Nanobody variants against the DUF370 domain-containing protein of Acidaminococcus

A phenylalanine on a helix marks the site studied on this target, the DUF370 domain-containing protein from Acidaminococcus. The site also takes in neighbouring strands and polar loops.

Target sequence: MYLHVGNNYVVRCDEIIGIFDIRNKRTNIYRFFLKPRLGTDQVIDLTGDFPAASCVVTRDKIILSGISSRTLRKR

Starting nanobody sequence: EVQLVESGGGLVQAGGSLRLSCAASGFSIIDYFFDWYRQAPGKQRVVVASIAIGGRASYSNSVKGRFTISRDNAKNTVYLQMNSLKPEDTAVYYCAAQFLNQIGEKLEPYWGQGTQVTVSS

All structures and outcomes here are computed predictions, with no affinity measurements behind them. Numbering runs sequentially along each chain, not by an antibody scheme. Every change is made in the binder and compared with the baseline, the best design so far.

1. Problem: What does changing alanine 52 to leucine in CDR2 do? Solution: It is expected to enhance affinity. Alanine touches only target Asp60, while leucine also reaches Gln42 and Lys61. Better filling of this space probably outweighs the loss of polar links, including binder Arg56's salt bridge to target Asp41. Leu52 joins the baseline.

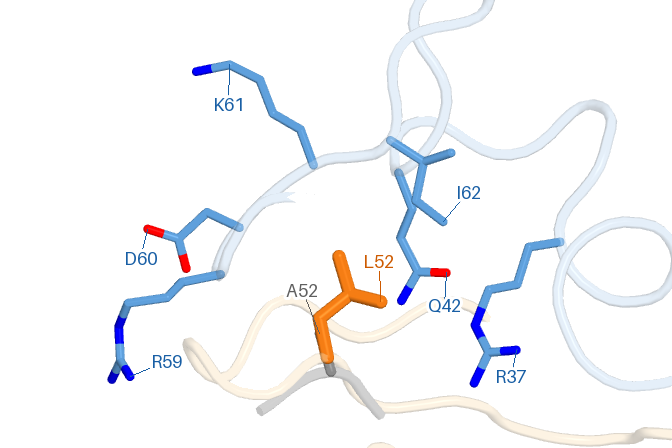
Alanine 52 (gray) to leucine (orange), with target residues in blue, including Gln42, Asp60 and Lys61. Only one of the repeated predictions is pictured each time, with dashes for its possible hydrogen bonds; the text counts only contacts that most of the models share.

2. Problem: How does glutamate 105 to glutamine in CDR3 fare? Solution: Predicted affinity is about the same, so the baseline stays. Neither side chain makes steady contact with the target here.

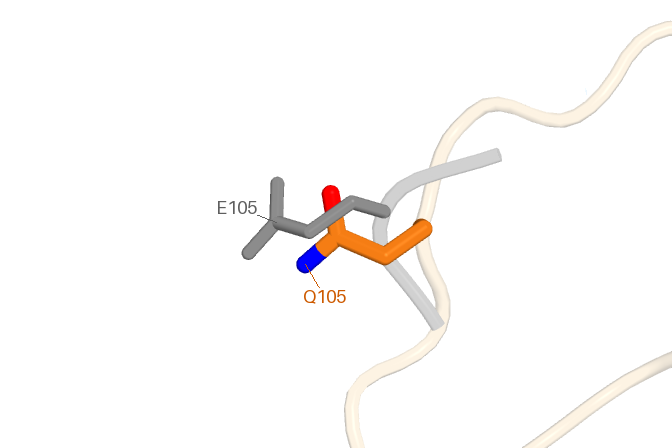
Glutamate 105 to glutamine, with no target residue close enough to draw.

3. Problem: What follows from asparagine 101 to methionine in CDR3? Solution: Affinity is expected to hold level. Asparagine grazes target Ile17 and Phe20, and methionine settles against Ile17. Binder Leu107 meanwhile trades target Asn28 for Phe20, with no evident net benefit. The change is not kept.

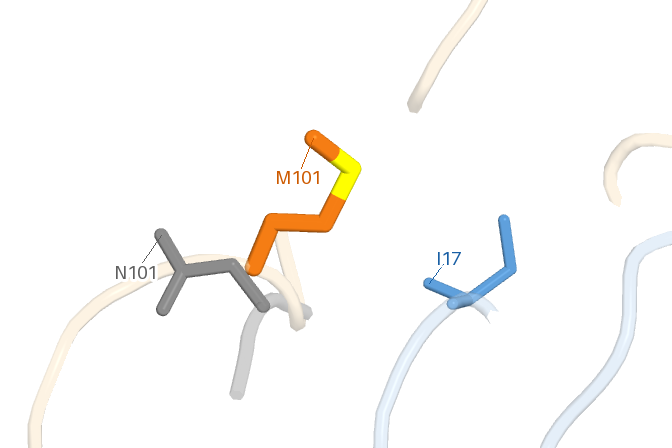
Asparagine 101 to methionine, beside target Ile17.

4. Problem: What if CDR3 takes both glutamine 102 to aspartate and glutamate 105 to glutamine? Solution: The pair is expected to enhance affinity greatly. Like the glutamine it replaces, Asp102 lies against target Gly18, but it adds a salt bridge to Arg73 and a hydrogen bond to the Ile19 backbone. Binder Gln105 now bonds to that backbone too and rests on target Phe20. Since Gln105 alone made no difference, the aspartate appears necessary, perhaps anchoring the loop so that both can engage. Both enter the baseline.

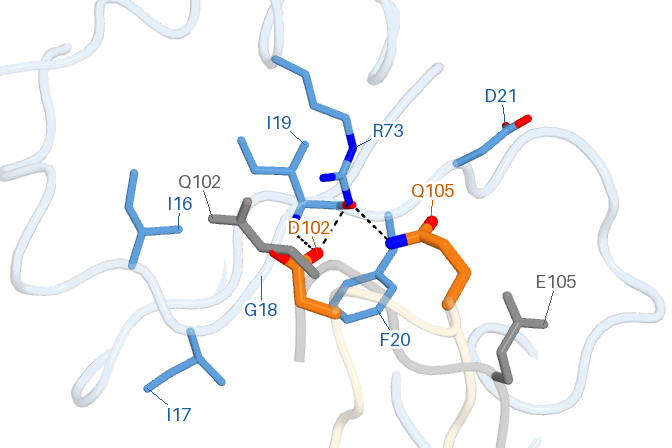
Glutamine 102 to aspartate and glutamate 105 to glutamine, near target Gly18, Ile19, Phe20 and Arg73.

5. Problem: What comes of isoleucine 30 to glutamate in CDR1 with arginine 56 to tyrosine in CDR2? Solution: They are expected to reduce affinity sharply, and neither is kept. Position 30 loses a faint contact with target Arg59. Tyrosine lies against target Asp41 and Gln42 but gives up arginine's salt bridge, hydrogen bond and packing with Asp60. Releasing Asp60 may be the cost, though the two changes cannot be separated.

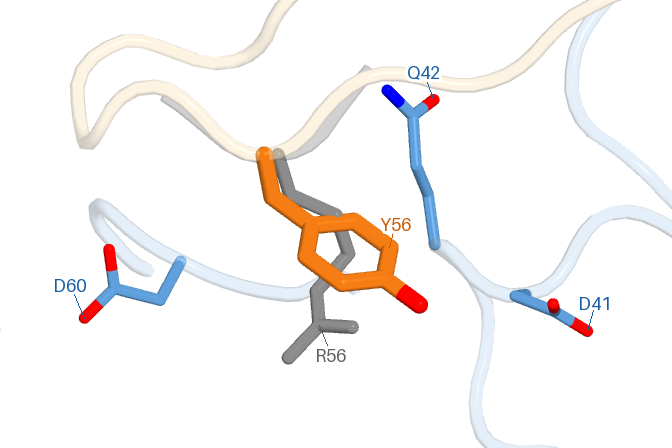
Arginine 56 to tyrosine, with target Asp41, Gln42 and Asp60.

6. Problem: How do leucine 52 to threonine in CDR2 and glutamine 98 to asparagine in CDR3 perform? Solution: A large reduction in affinity is expected, so the baseline stands. Threonine hydrogen-bonds to target Asp60 and the Arg59 backbone but lacks leucine's reach to Lys61, and binder Arg56 loses its salt bridge to target Asp60. Position 98 only skims the target helix either way. The new polar bonds may be a poor trade for the lost contacts.

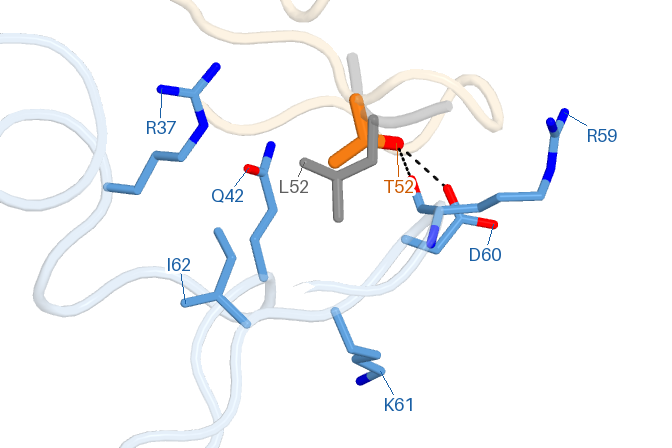
Leucine 52 to threonine, among target Gln42, Arg59, Asp60 and Lys61.

7. Problem: What happens with glycine 104 to threonine and proline 109 to leucine in CDR3? Solution: Together they are expected to enhance affinity. Position 104 stays out of contact, while leucine meets target Phe32, which proline did not steadily touch in the baseline. Binder Gln98 also engages target Phe32 and Phe33 as binder Leu107 leaves them. Covering an aromatic ring with leucine plausibly helps, although neither change is tested alone. Both are carried forward.

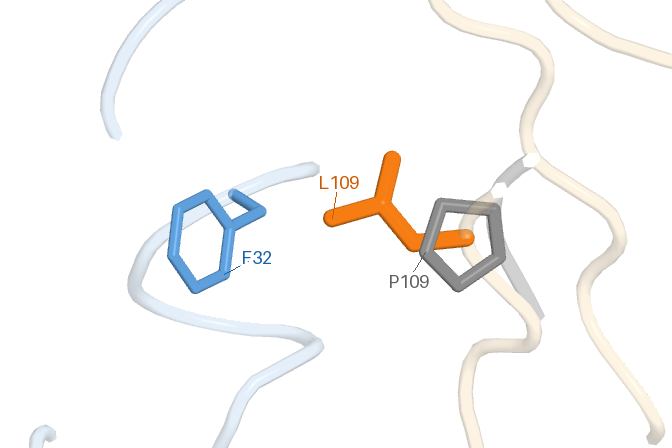
Proline 109 to leucine, beside target Phe32.

8. Problem: What does arginine 56 to histidine do in CDR2? Solution: It is expected to leave affinity much as it is. Histidine preserves the hydrogen bonds to target Gln42 and Asp60 and adds contacts with Asp41 and Lys61. Arginine thus seems replaceable, but it stays in the baseline.

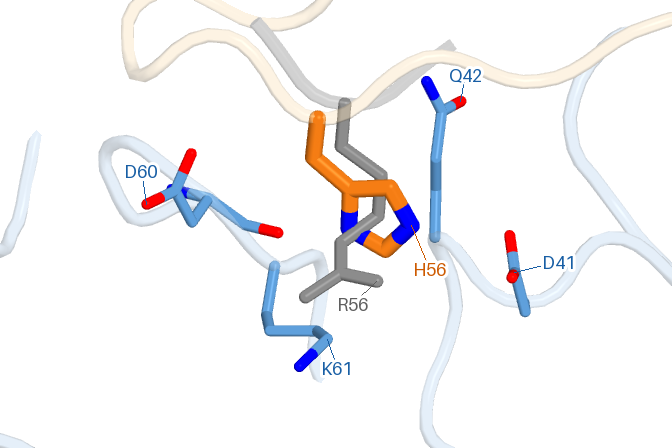
Arginine 56 to histidine, with target Asp41, Gln42, Asp60 and Lys61.

9. Problem: How does aspartate 31 to asparagine in CDR1 compare? Solution: No real shift in affinity is predicted, and the change is set aside. Neither residue has a lasting target contact, so this charge probably matters little.

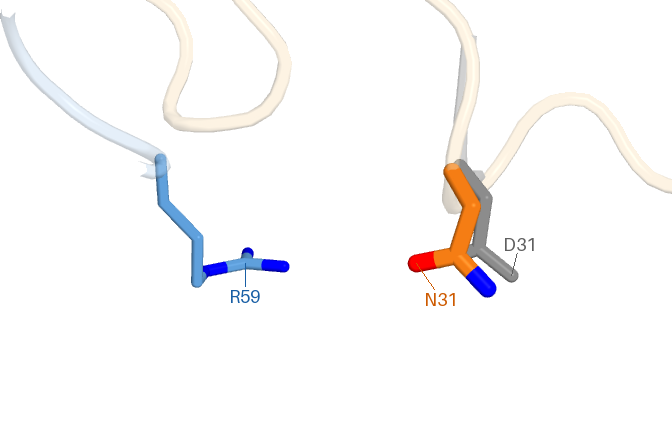
Aspartate 31 to asparagine, with target Arg59.

10. Problem: What is the effect of serine 50 to glutamate in CDR2? Solution: Expected affinity hardly moves. Glutamate keeps the backbone hydrogen bond to target Gln42 and leans on Pro36 and Arg37, but forms no salt bridge. Binder Ser58 loses its hydrogen bond to target Gln42, possibly cancelling any gain. Serine remains.

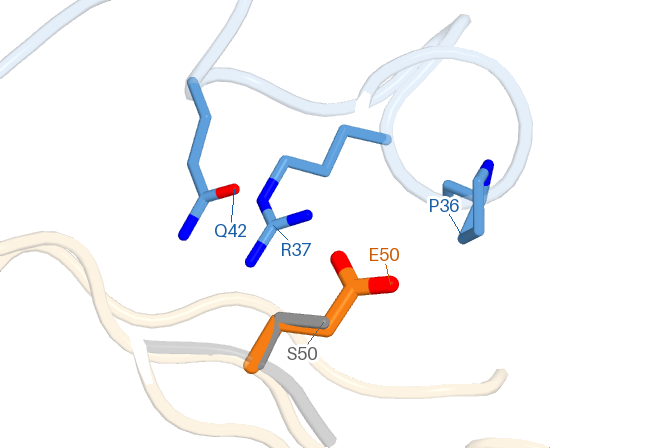
Serine 50 to glutamate, near target Pro36, Arg37 and Gln42.

11. Problem: What about aspartate 35 to glutamine in CDR1 with leucine 107 to glutamine in CDR3? Solution: Affinity is predicted to stay similar, and the baseline holds. At position 35, the salt bridge to target Arg37 becomes simple packing, while position 107 loosens its hold on target Asn28 and Ile29. A new hydrogen bond from binder Ser50 to target Arg37 may compensate.

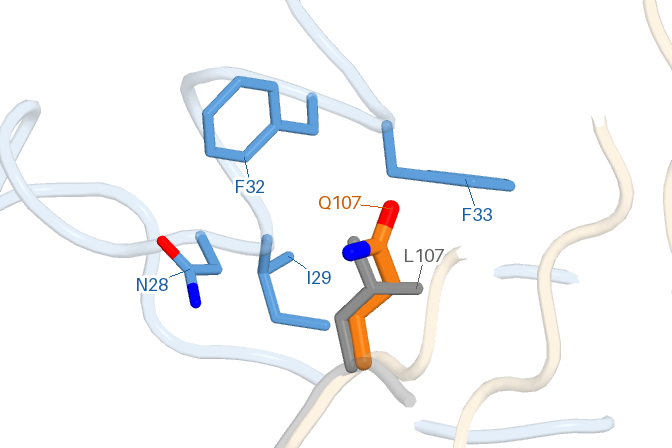
Leucine 107 to glutamine, with target Asn28, Ile29, Phe32 and Phe33.

12. Problem: How do phenylalanine 33 to tyrosine in CDR1 and serine 50 to lysine in CDR2 fare? Solution: They are expected to reduce affinity greatly. Tyrosine keeps the contact with target Phe33 but loses Ile17 and Val57, and lysine puts a positive charge beside target Arg37. Either a hydroxyl in a nonpolar patch or charge repulsion could be responsible. Both changes are dropped.

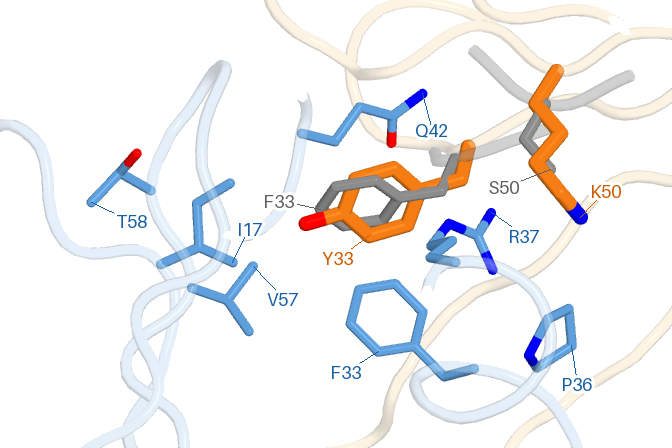
Phenylalanine 33 to tyrosine and serine 50 to lysine, near target Ile17, Phe33, Arg37 and Val57.

13. Problem: What results from isoleucine 103 to arginine and glutamate 108 to proline in CDR3? Solution: The pair is expected to reduce affinity and is not kept. Neither position steadily touches the target before or after, so direct contacts do not explain it. Elsewhere, binder Phe33 loses target Ile17, which may reflect an indirect shift.

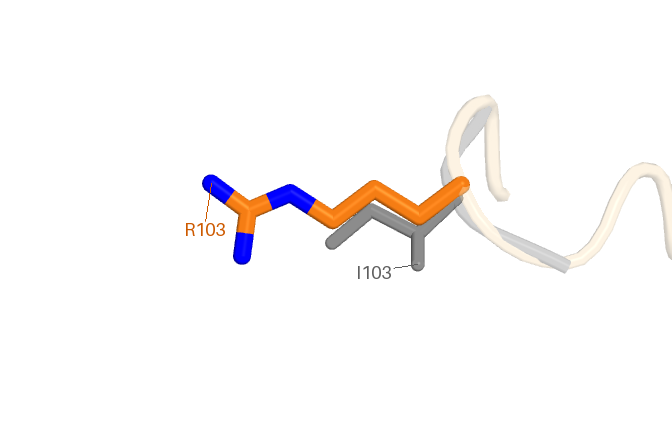
Isoleucine 103 to arginine, with no target residue near enough to show.

14. Problem: What does leucine 100 to tryptophan do in CDR3? Solution: It is expected to reduce affinity steeply, so leucine stays. Leucine nests among target Phe20, Phe33 and Val57, whereas tryptophan touches Phe20 and Ile29. Binder Asp102 also loses its links to target Gly18, Ile19 and Arg73. The bulky ring probably fits poorly and displaces the loop.

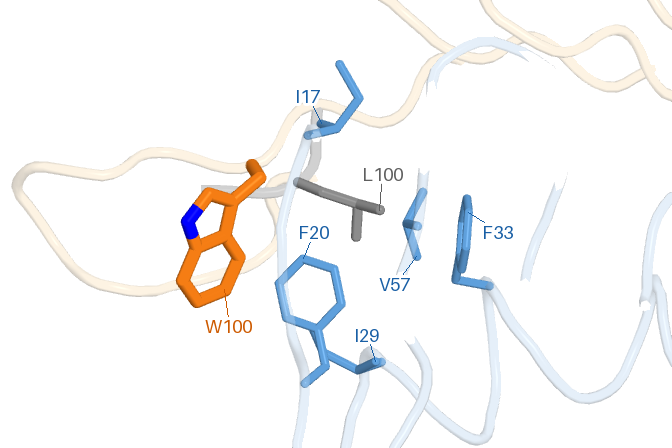
Leucine 100 to tryptophan, among target Phe20, Ile29, Phe33 and Val57.

15. Problem: What comes of phenylalanine 34 to glutamine in CDR1 plus alanine 57 to glutamine in CDR2? Solution: Predicted affinity is essentially unaltered, and neither is adopted. Position 34 gives up only a glancing contact with target Arg37, and position 57 still just brushes target Asp41 and Gln42.

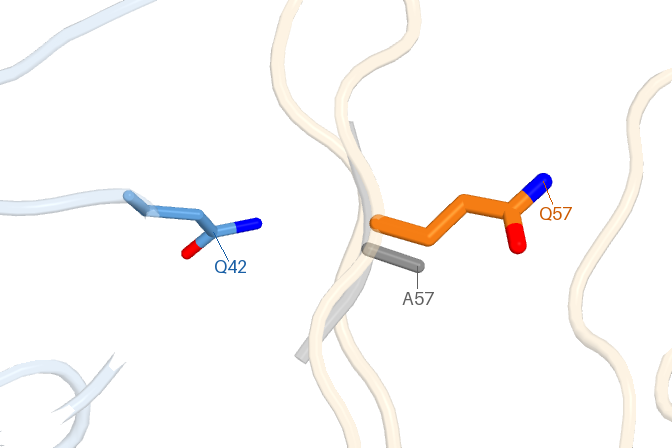
Alanine 57 to glutamine, beside target Gln42.

16. Problem: What happens with phenylalanine 33 to isoleucine in CDR1 and leucine 100 to phenylalanine in CDR3? Solution: Greatly reduced affinity is expected, and the baseline is retained. Both positions lose target Val57, although the new ring reaches Ile17 and Ile29. Binder Asp102 and Gln105 lose their hydrogen bonds to the target Ile19 backbone. Both replacements are hydrophobic, so shape seems to matter, though neither can be blamed alone.

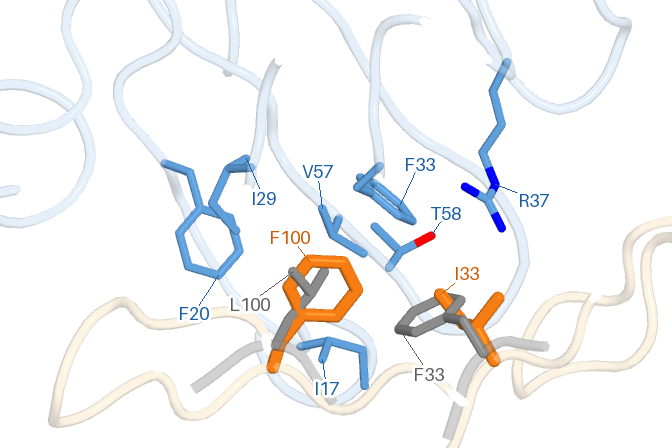
Phenylalanine 33 to isoleucine and leucine 100 to phenylalanine, with target Ile17, Phe20, Phe33 and Val57.

17. Problem: How do aspartate 31 to asparagine in CDR1 and lysine 106 to serine in CDR3 compare? Solution: Affinity is expected to remain comparable, and neither is kept. Position 31 still has no steady contact, and position 106 only grazes target Ile29 with either side chain.

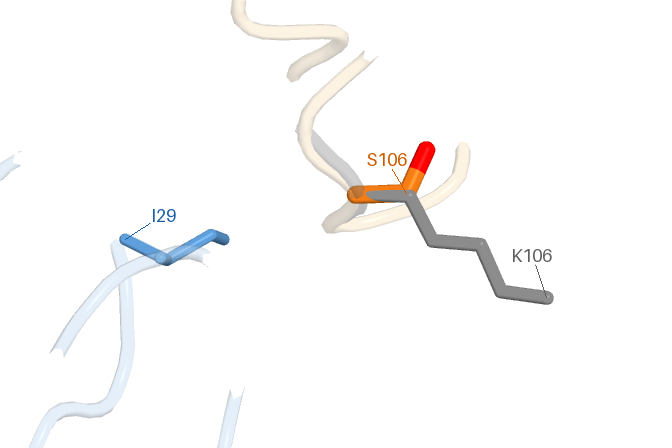
Lysine 106 to serine, near target Ile29.

The best design is the baseline from trial 7, which carries Leu52, Asp102, Thr104, Gln105 and Leu109. Together these changes are expected to enhance affinity greatly over the start.

Final sequence: EVQLVESGGGLVQAGGSLRLSCAASGFSIIDYFFDWYRQAPGKQRVVVASILIGGRASYSNSVKGRFTISRDNAKNTVYLQMNSLKPEDTAVYYCAAQFLNDITQKLELYWGQGTQVTVSS

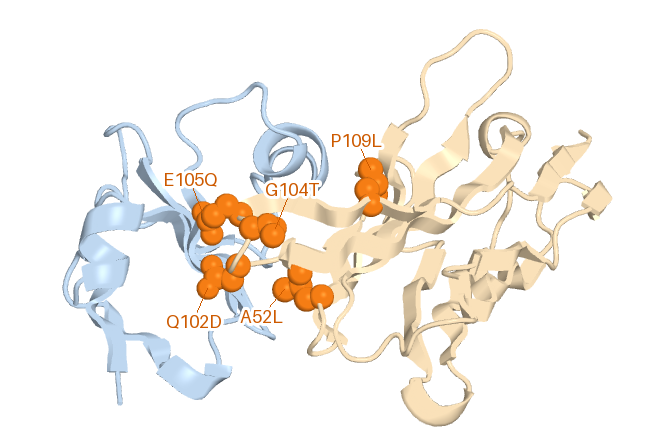
The final complex, with the target pale blue, the binder pale orange and side chains that differ from the start as orange spheres.

The predictions favor a binder that covers the target's nonpolar patch of Ile17, Phe20, Phe33 and Val57 with phenylalanine at position 33 and leucine at 100. Along the target strand, they favor aspartate at 102 and glutamine at 105, both bonding to the Ile19 backbone, with the aspartate also pairing with target Arg73. Leucine at 52 suits the space by target Gln42, Asp60 and Lys61, supported by arginine or histidine at 56. Leucine at 109, tested only alongside threonine at 104, covers target Phe32.

The predictions argue against tryptophan at binder position 100. From paired changes, they also cast doubt on phenylalanine there, tyrosine or isoleucine at 33, lysine at 50, threonine at 52, tyrosine at 56, and arginine at 103 with proline at 108. Peripheral binder positions such as 31, 34, 57 and 106 appear tolerant of the changes tried.